# Substitutions in a minibinder against a Rhizobiaceae hexapeptide transferase

The target was transferase hexapeptide (six repeat-containing protein) from Rhizobiaceae.

Target sequence: MQFRGGEFDVQEVGAFTYMGGRDSNLRHVRRIGRFCSIGPALIAGSAEHDLSQISTHSLLQGHWSRAWPELLTDFHLRQDQIDHSRKAYLANTIHRSRPIEIGSDVWIGDGVFIARGVTIGDGAAVAARSVVVKDVPPYAVVGGAPAREIRLRFEEEAVEKLLSLRWWDYGPEILADCDWTNVSRCIASLEARISSGAPKYIPKKIRIAPDNSITEYDPLLADF

Starting binder sequence: PEIILEAHDDDMLRMFLKLANNANDDEKYKPEDDDDDSSSSSSRYRAVTFRDDDDDDTRRYRLYITYNDDDDDRIILRIEEIDDDD

Structure prediction before any mutation:
Amino acid sequence: MQFRGGEFDVQEVGAFTYMGGRDSNLRHVRRIGRFCSIGPALIAGSAEHDLSQISTHSLLQGHWSRAWPELLTDFHLRQDQIDHSRKAYLANTIHRSRPIEIGSDVWIGDGVFIARGVTIGDGAAVAARSVVVKDVPPYAVVGGAPAREIRLRFEEEAVEKLLSLRWWDYGPEILADCDWTNVSRCIASLEARISSGAPKYIPKKIRIAPDNSITEYDPLLADF
Amino acid sequence: PEIILEAHDDDMLRMFLKLANNANDDEKYKPEDDDDDSSSSSSRYRAVTFRDDDDDDTRRYRLYITYNDDDDDRIILRIEEIDDDD
Repeated sequence: MQFRGGEFDVQEVGAFTYMGGRDSNLRHVRRIGRFCSIGPALIAGSAEHDLSQISTHSLLQGHWSRAWPELLTDFHLRQDQIDHSRKAYLANTIHRSRPIEIGSDVWIGDGVFIARGVTIGDGAAVAARSVVVKDVPPYAVVGGAPAREIRLRFEEEAVEKLLSLRWWDYGPEILADCDWTNVSRCIASLEARISSGAPKYIPKKIRIAPDNSITEYDPLLADF
Repeated sequence: PEIILEAHDDDMLRMFLKLANNANDDEKYKPEDDDDDSSSSSSRYRAVTFRDDDDDDTRRYRLYITYNDDDDDRIILRIEEIDDDD
């Protein structure tokens, strides 16, 4: 993986993925897979407000009361009102409490927005400046604001084979024997090499723990 | 929750291992967090400077790893581009 300028709240990032630039900001991302090409100025997982309450303002949905407790006394607001609104906020936004997940071999263009809780499937492509508020199926090309499916990258049969083969699990060597511009021949080569027992690509990993420790380990040498 | 990063070359490993030895906890960092009241979001951090020269446009960056214990012990990677006149 490679990072450029931005803030990255991510739990897993796969090999060969790159991201960042122009103040990219990612929040609440569980996973980004391998071989992703992520353009600059990505905004992902921004906070949402509860539209069903009398106000969407952070004061009245329980966000400001801890920062500025004087506002409650100055305006005769009660802590139980704030607490009740906070609980309603959490309940009414639960569908967005899931983290964002991004698969492998994904292309995200410049200046994209991804709503909290969205899943972007393996092999998908997101056009520059799109606003993604719903899940993107594997190998779908989406674009616009809100983003809509434009097409699949490949015929459905090829997509099903690629999802079953998961070539990114084997690293780039698995593609050494084919013309990368000929998808049907690559699929046939992948089928042959994988069925013949090609080894998976198991890179070394960097672990960053909550105790602020940073360690390397080789999963092939780890004890179980 | 922990962060797991797959390293596809040894230079990435060396960068993060340098960071492991360069603990820097003398500055508090408050990341913006819109889904919670962030009044208590102070954190420790670690930092390392690195270059990105994958193209002809070589740039320098400073990587911060920050620990934020008020949002499920989330760890945030922050990267700042460094201007040459610093």

Every structure and outcome below came from computation rather than from laboratory measurement.

## F50Y

Binder F50, on the second strand, only grazed target F3. F50Y rendered the binder neither more nor less potent in the prediction, and the starting design remained the running best. The tyrosine formed a hydrogen bond to the backbone of target F3, which may only have repaid the cost of taking its hydroxyl out of water.

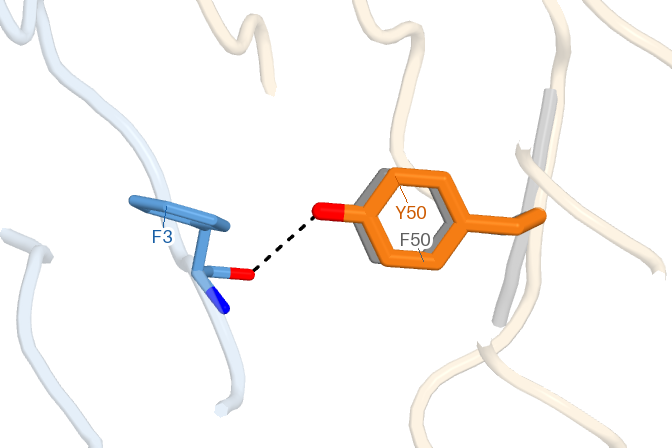
F50Y beside target F3, with the old side chain in gray, the new one in orange and the target in blue. The close-ups each come from a single predicted structure, whose polar contacts are dashed; a bond that most other predictions lack is treated as absent in the text.

## D54S and I75F

This mutant changed binder D54, on the second strand and just within reach of target Q2, and I75, on the fourth strand against target I208, A209 and P210. According to the model, D54S with I75F likely diminished binding, and both were discarded. The serine hydrogen-bonded to target R4, while the phenylalanine kept the old partners and added target N212. However, binder F16 left target I208 and binder L17 left target E216. The bulky ring may have disturbed nearby packing, although its effect was not isolated.

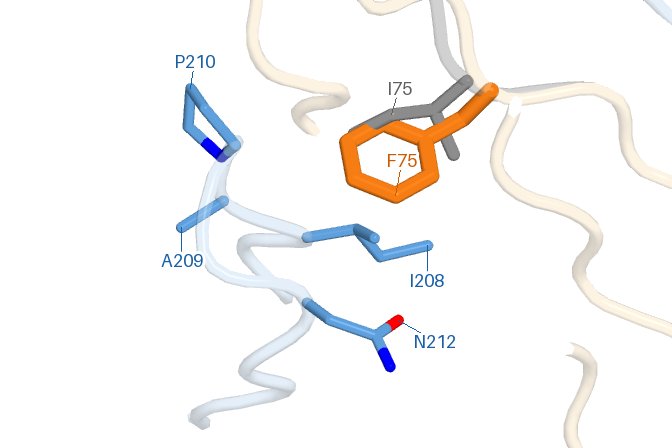
I75F with target I208, A209, P210 and N212.

## Y61D

Binder Y61, on the third strand, rested against target R4. Given Y61D, the model expected essentially unaltered binding, so the running best stood. The aspartate made no lasting target contact despite the arginine's opposite charge, suggesting that the tyrosine's packing had contributed little.

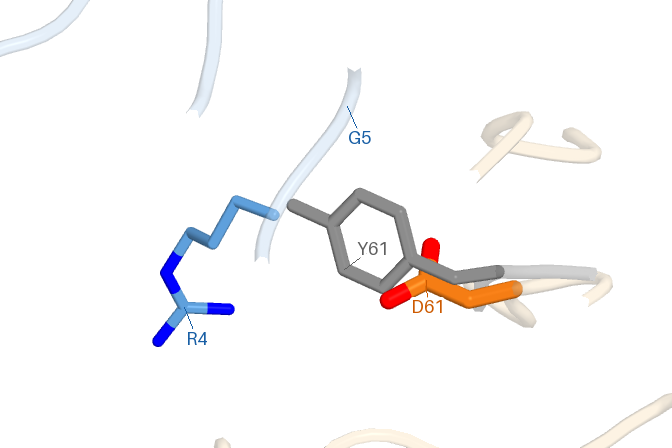
Y61D near target R4 and G5.

## E6Q

Binder E6, on the first strand, paired with the backbone of target M1 and V13 and lay against G14, A15, P203 and K205. It also hydrogen-bonded to the backbone of target A15 and formed a salt bridge with R34. Modelling E6Q suggested unchanged binding, and it was not kept. Glutamine preserved these contacts, with a hydrogen bond replacing the salt bridge, so shape and hydrogen bonding probably mattered more here than charge.

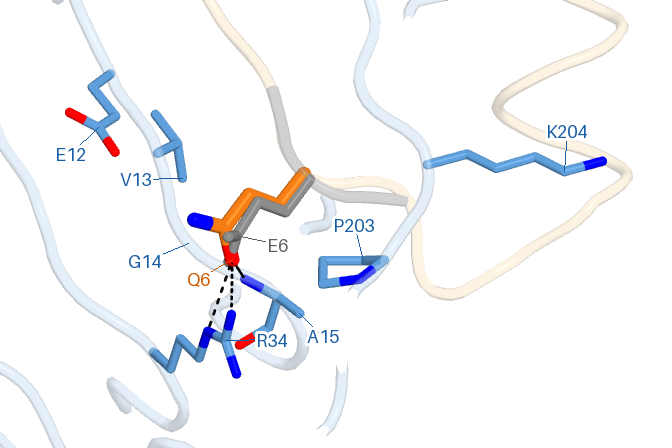
E6Q among target V13, G14, A15, R34 and P203.

## I3M, H8E and I79V

Binder I3, on the first strand, paired with and leaned on target I208. H8, in the following loop, touched target M1 and F16 and hydrogen-bonded to their backbones. Binder I79, on the fourth strand, paired with target G6 amid F3, R4, G5 and F8. Swapping in I3M, H8E and I79V left a design predicted to bind more strongly, and it became the running best.

The methionine retained both interactions with target I208, and the valine gave up only target F3. The glutamate kept its hydrogen bonds but shifted its packing from target M1 to A15, while neighbouring binder A7 reached target I206. A better-seated loop was one plausible explanation, but no single substitution could be credited.

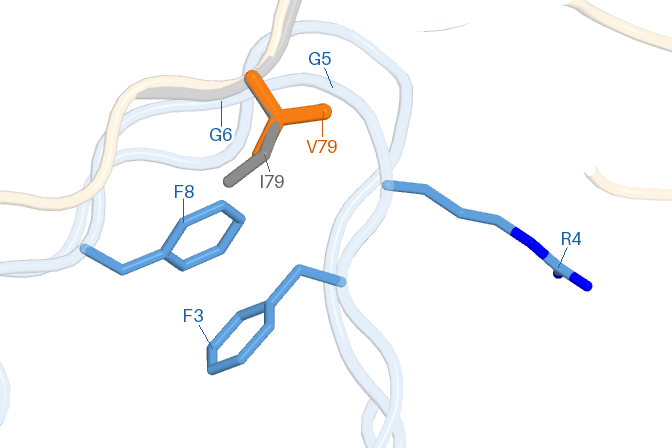
I79V with target F3, R4, G5, G6 and F8.

## A7G, R44K and R78A

Binder loop residue A7 bonded to the backbone of target K204 and touched I206, whereas R44, in another loop, had no stable partner. Binder R78, on the fourth strand, formed a salt bridge with target E7. Together, A7G, R44K and R78A rendered the binder less potent in the model and were rejected. Glycine kept the backbone bond but lost target I206, and the new alanine only brushed target G6 and E7. Reduced packing, a more flexible loop or the missing salt bridge could each have contributed.

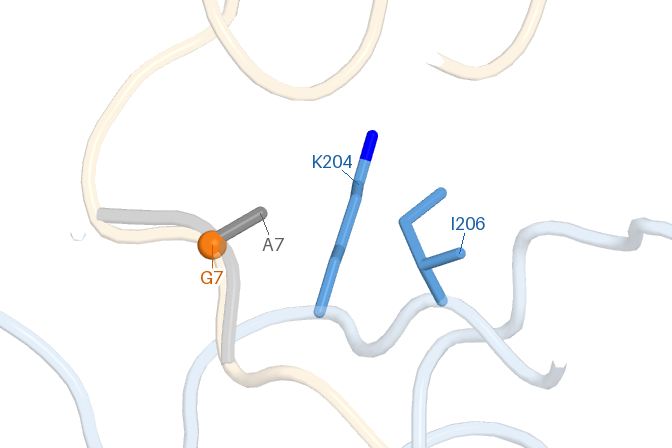
A7G beside target K204 and I206.

## I75L

Binder I75, lying against target I208, A209 and P210, was next changed alone. By the model's account, I75L likely diminished binding, so isoleucine stayed. Leucine held target I208 and A209 but not P210, and binder L77 stopped packing against target F8, although a few contacts appeared elsewhere. Because the two side chains are isomers, shape was the likely cause: isoleucine branches at its β-carbon, which generally suits a strand.

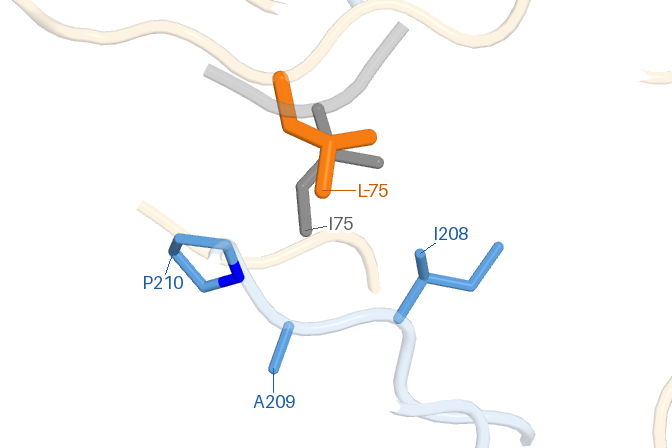
I75L against target I208, A209 and P210.

## R46K

Binder R46, on the second strand, lay against target N212 and hydrogen-bonded to its backbone and side chain. With R46K, the model expected much the same binding, and arginine was retained. Lysine kept only the bond to that backbone, implying that the other interactions were dispensable or were offset by new contacts elsewhere.

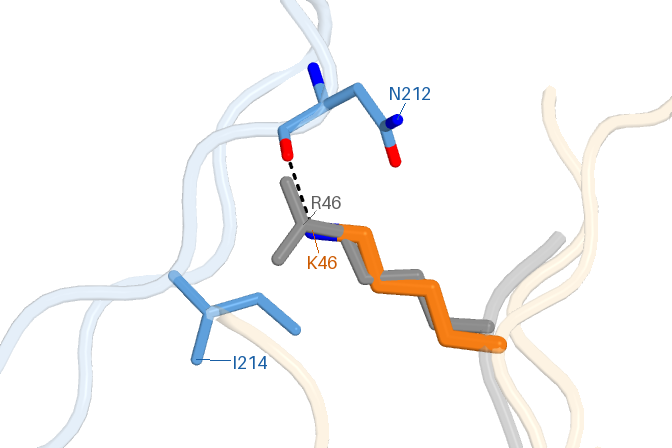
R46K near target N212 and I214.

## E8Q and R74M

Binder E8 touched target A15 and F16 and bonded to the backbones of M1 and F16. Binder R74, on the fourth strand, contacted target H28 and formed a salt bridge with D9. Evaluating E8Q with R74M suggested poorer predicted binding, and neither was carried forward. Glutamine kept the hydrogen bonds but lost target A15, while methionine merely rested on target D9. Each substitution removed a charge, and either loss might have been responsible.

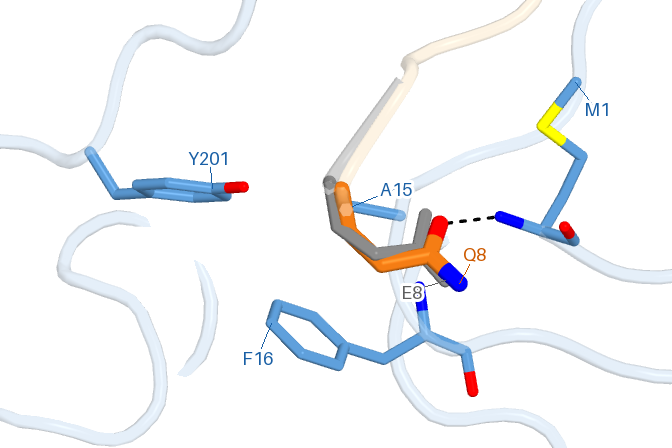
E8Q with target M1, A15, F16 and Y201.

## D35E

Binder D35, in the second helix, made only glancing contact with target R27. Swapping in D35E left an equally good binder by prediction, and the running best did not change. The longer side chain touched target A47, a contact probably too peripheral to matter.

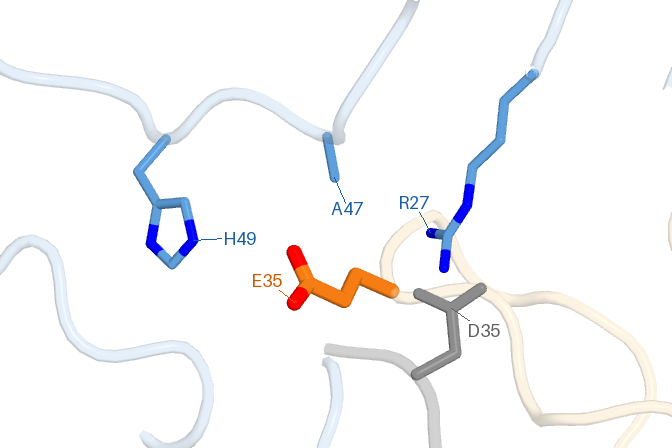
D35E near target R27, A47 and H49, with the old binder laid onto the new pose.

## D52E and D71K

Binder D52, on the second strand, hydrogen-bonded to target Q2 and formed a salt bridge with R4. Binder loop residue D71 bonded to target H28 but sat near the similarly charged D9. D52E with D71K made the modelled binder neither more nor less potent, and the pair was set aside. Glutamate kept only the salt bridge, and lysine found no consistent partner. Relief of repulsion may have balanced the lost hydrogen bonds.

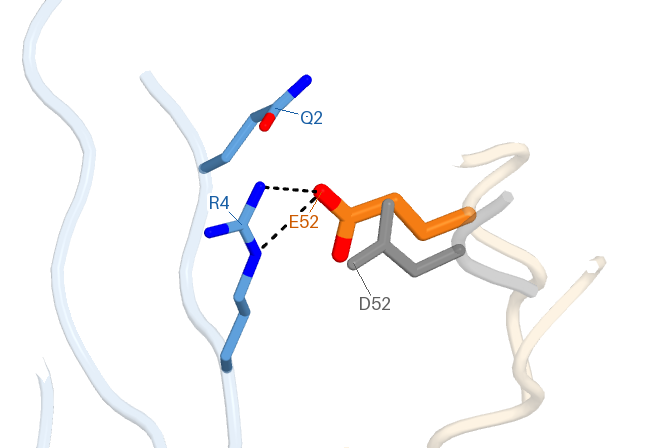
D52E beside target Q2 and R4.

## R46P, Y67I and I75P

Binder R46 engaged target N212, and binder I75 covered target I208 through P210. Binder Y67, on the third strand, touched target P210 and hydrogen-bonded to N212. The model indicated that R46P, Y67I and I75P together likely diminished binding, and the mutant was dropped. Binder P46 had no steady contact, I67 retained only target P210, and P75 only target I208. Proline lacks an amide hydrogen and constrains the backbone, so the two prolines plausibly distorted their strands.

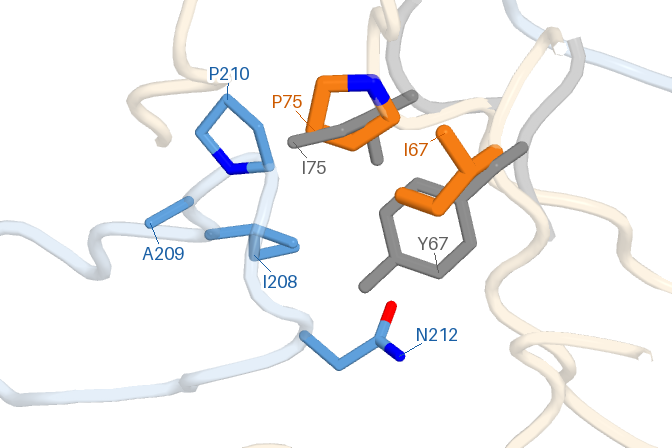
I75P and Y67I with target I208, A209, P210 and N212.

## L17R

Binder L17, in the first helix, scarcely reached target E216. Given L17R, the model expected improved binding, and this mutant became the running best. The arginine formed a salt bridge with target E216, and binder F16 gained contact with target I214. Pairing the carboxylate with a positive side chain apparently outweighed the arginine's proximity to target K204 and some lost packing elsewhere.

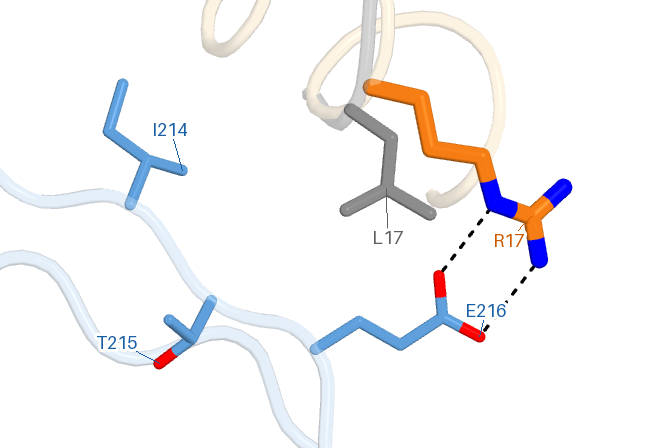
L17R beside target I214, T215 and E216.

## Y67I and I75V

Binder Y67 still engaged target P210 and N212, while binder I75 now touched only target I208 and A209. The calculation for Y67I with I75V suggested unchanged binding, and neither was adopted. Binder I67 kept target P210 but lost N212, and binder V75 lay against target I208 and P210. The tyrosine's hydrogen bond thus seemed dispensable. Valine, unlike phenylalanine, leucine or proline, shares isoleucine's β-branch, which may explain why it was tolerated.

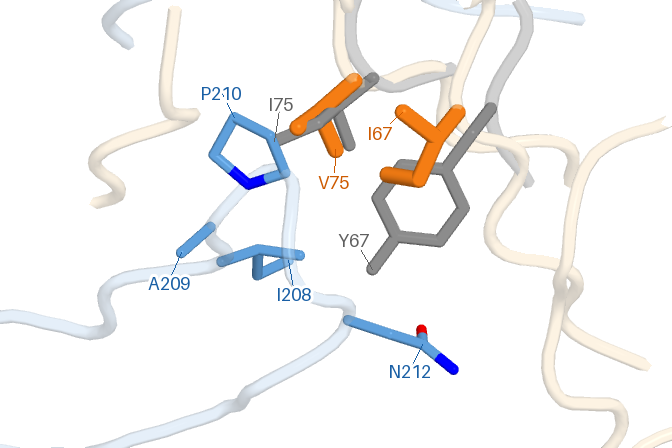
I75V and Y67I with target I208, A209, P210 and N212.

## D52Q and D53N

On the second strand, binder D52 formed a salt bridge with target R4, and binder D53 had no regular partner. Swapping in D52Q and D53N gave a stronger predicted binder, and both were carried forward. The glutamine lay against target Q2 and hydrogen-bonded to the backbone of F3, while the asparagine's backbone bonded to Q2. Binder V79 also gained contact with target F3. Neutral amides may have let this acidic stretch settle along the target's N-terminus, though their separate contributions were unresolved.

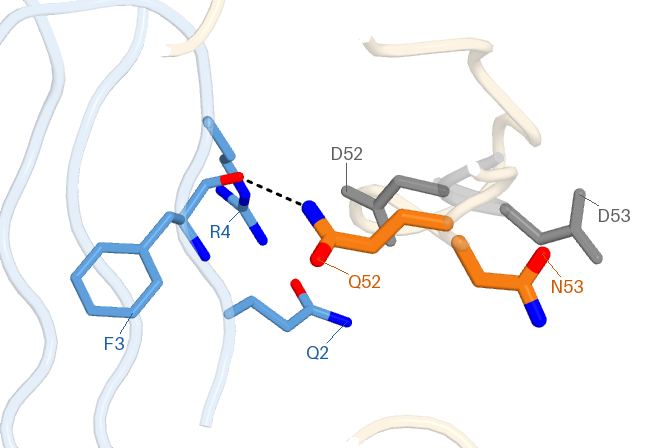
D52Q and D53N along target Q2, F3 and R4.

## A7I, D54V and D56G

Binder A7 now made only its backbone bond to target K204. Binder D54 packed against target R4 in a salt bridge, and binder loop residue D56 made no persistent contact. A7I, D54V and D56G rendered the binder more potent in the prediction, giving a new running best.

The isoleucine kept the backbone bond and reached target M1 and I206, while binder E8 and D9 gained contacts with M1. The valine stayed against target R4 without the salt bridge, and the glycine remained unengaged. Better hydrophobic filling at position 7 would also fit the earlier decline with glycine, but neither mutant isolated that position.

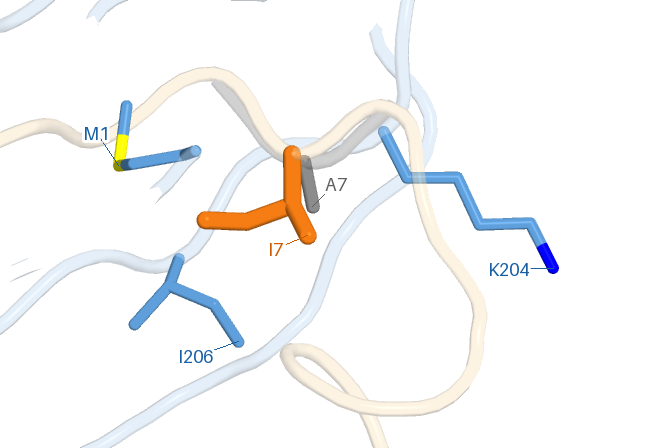
A7I with target M1, K204 and I206.

## The final design and the target's preferences

The best design overall carried I3M, A7I, H8E, L17R, D52Q, D53N, D54V, D56G and I79V. Its predicted binding was far better than that of the starting design, and its interface was modelled with confidence.

Final binder sequence: PEMILEIEDDDMLRMFRKLANNANDDEKYKPEDDDDDSSSSSSRYRAVTFRQNVDGDTRRYRLYITYNDDDDDRIILRVEEIDDDD

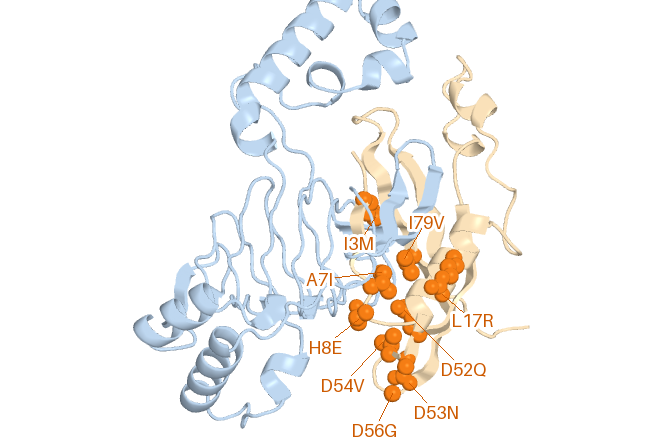
The final complex, with the target in pale blue, the binder in pale orange and side chains that differ from the start as orange spheres.

Backbone pairing framed the modelled interface: binder residues 3 to 7 joined target Q11, V13, K204, I206 and I208, while binder L77 and V79 joined target F8 and G6. The favored designs lined this framework with hydrophobic side chains at binder positions 3, 4, 5, 7, 77 and 79, although 4, 5 and 77 were never varied.

The clearest preferences, each supported by a single substitution, were arginine at binder position 17, facing target E216, and isoleucine over leucine at 75, facing target I208. With less certainty, because they changed in groups, the predictions favored a larger aliphatic residue at binder position 7, glutamate at 8, neutral amides at 52 and 53, and arginines at 74 and 78 opposite target D9 and E7.

The predictions disfavored mutants with proline in the binder's strands, glycine at 7, or leucine or phenylalanine at 75. The individual changes tried at binder positions 6, 35, 46, 50 and 61 made little difference, so an added hydrogen bond or a lost salt bridge was not by itself a reliable guide to predicted binding.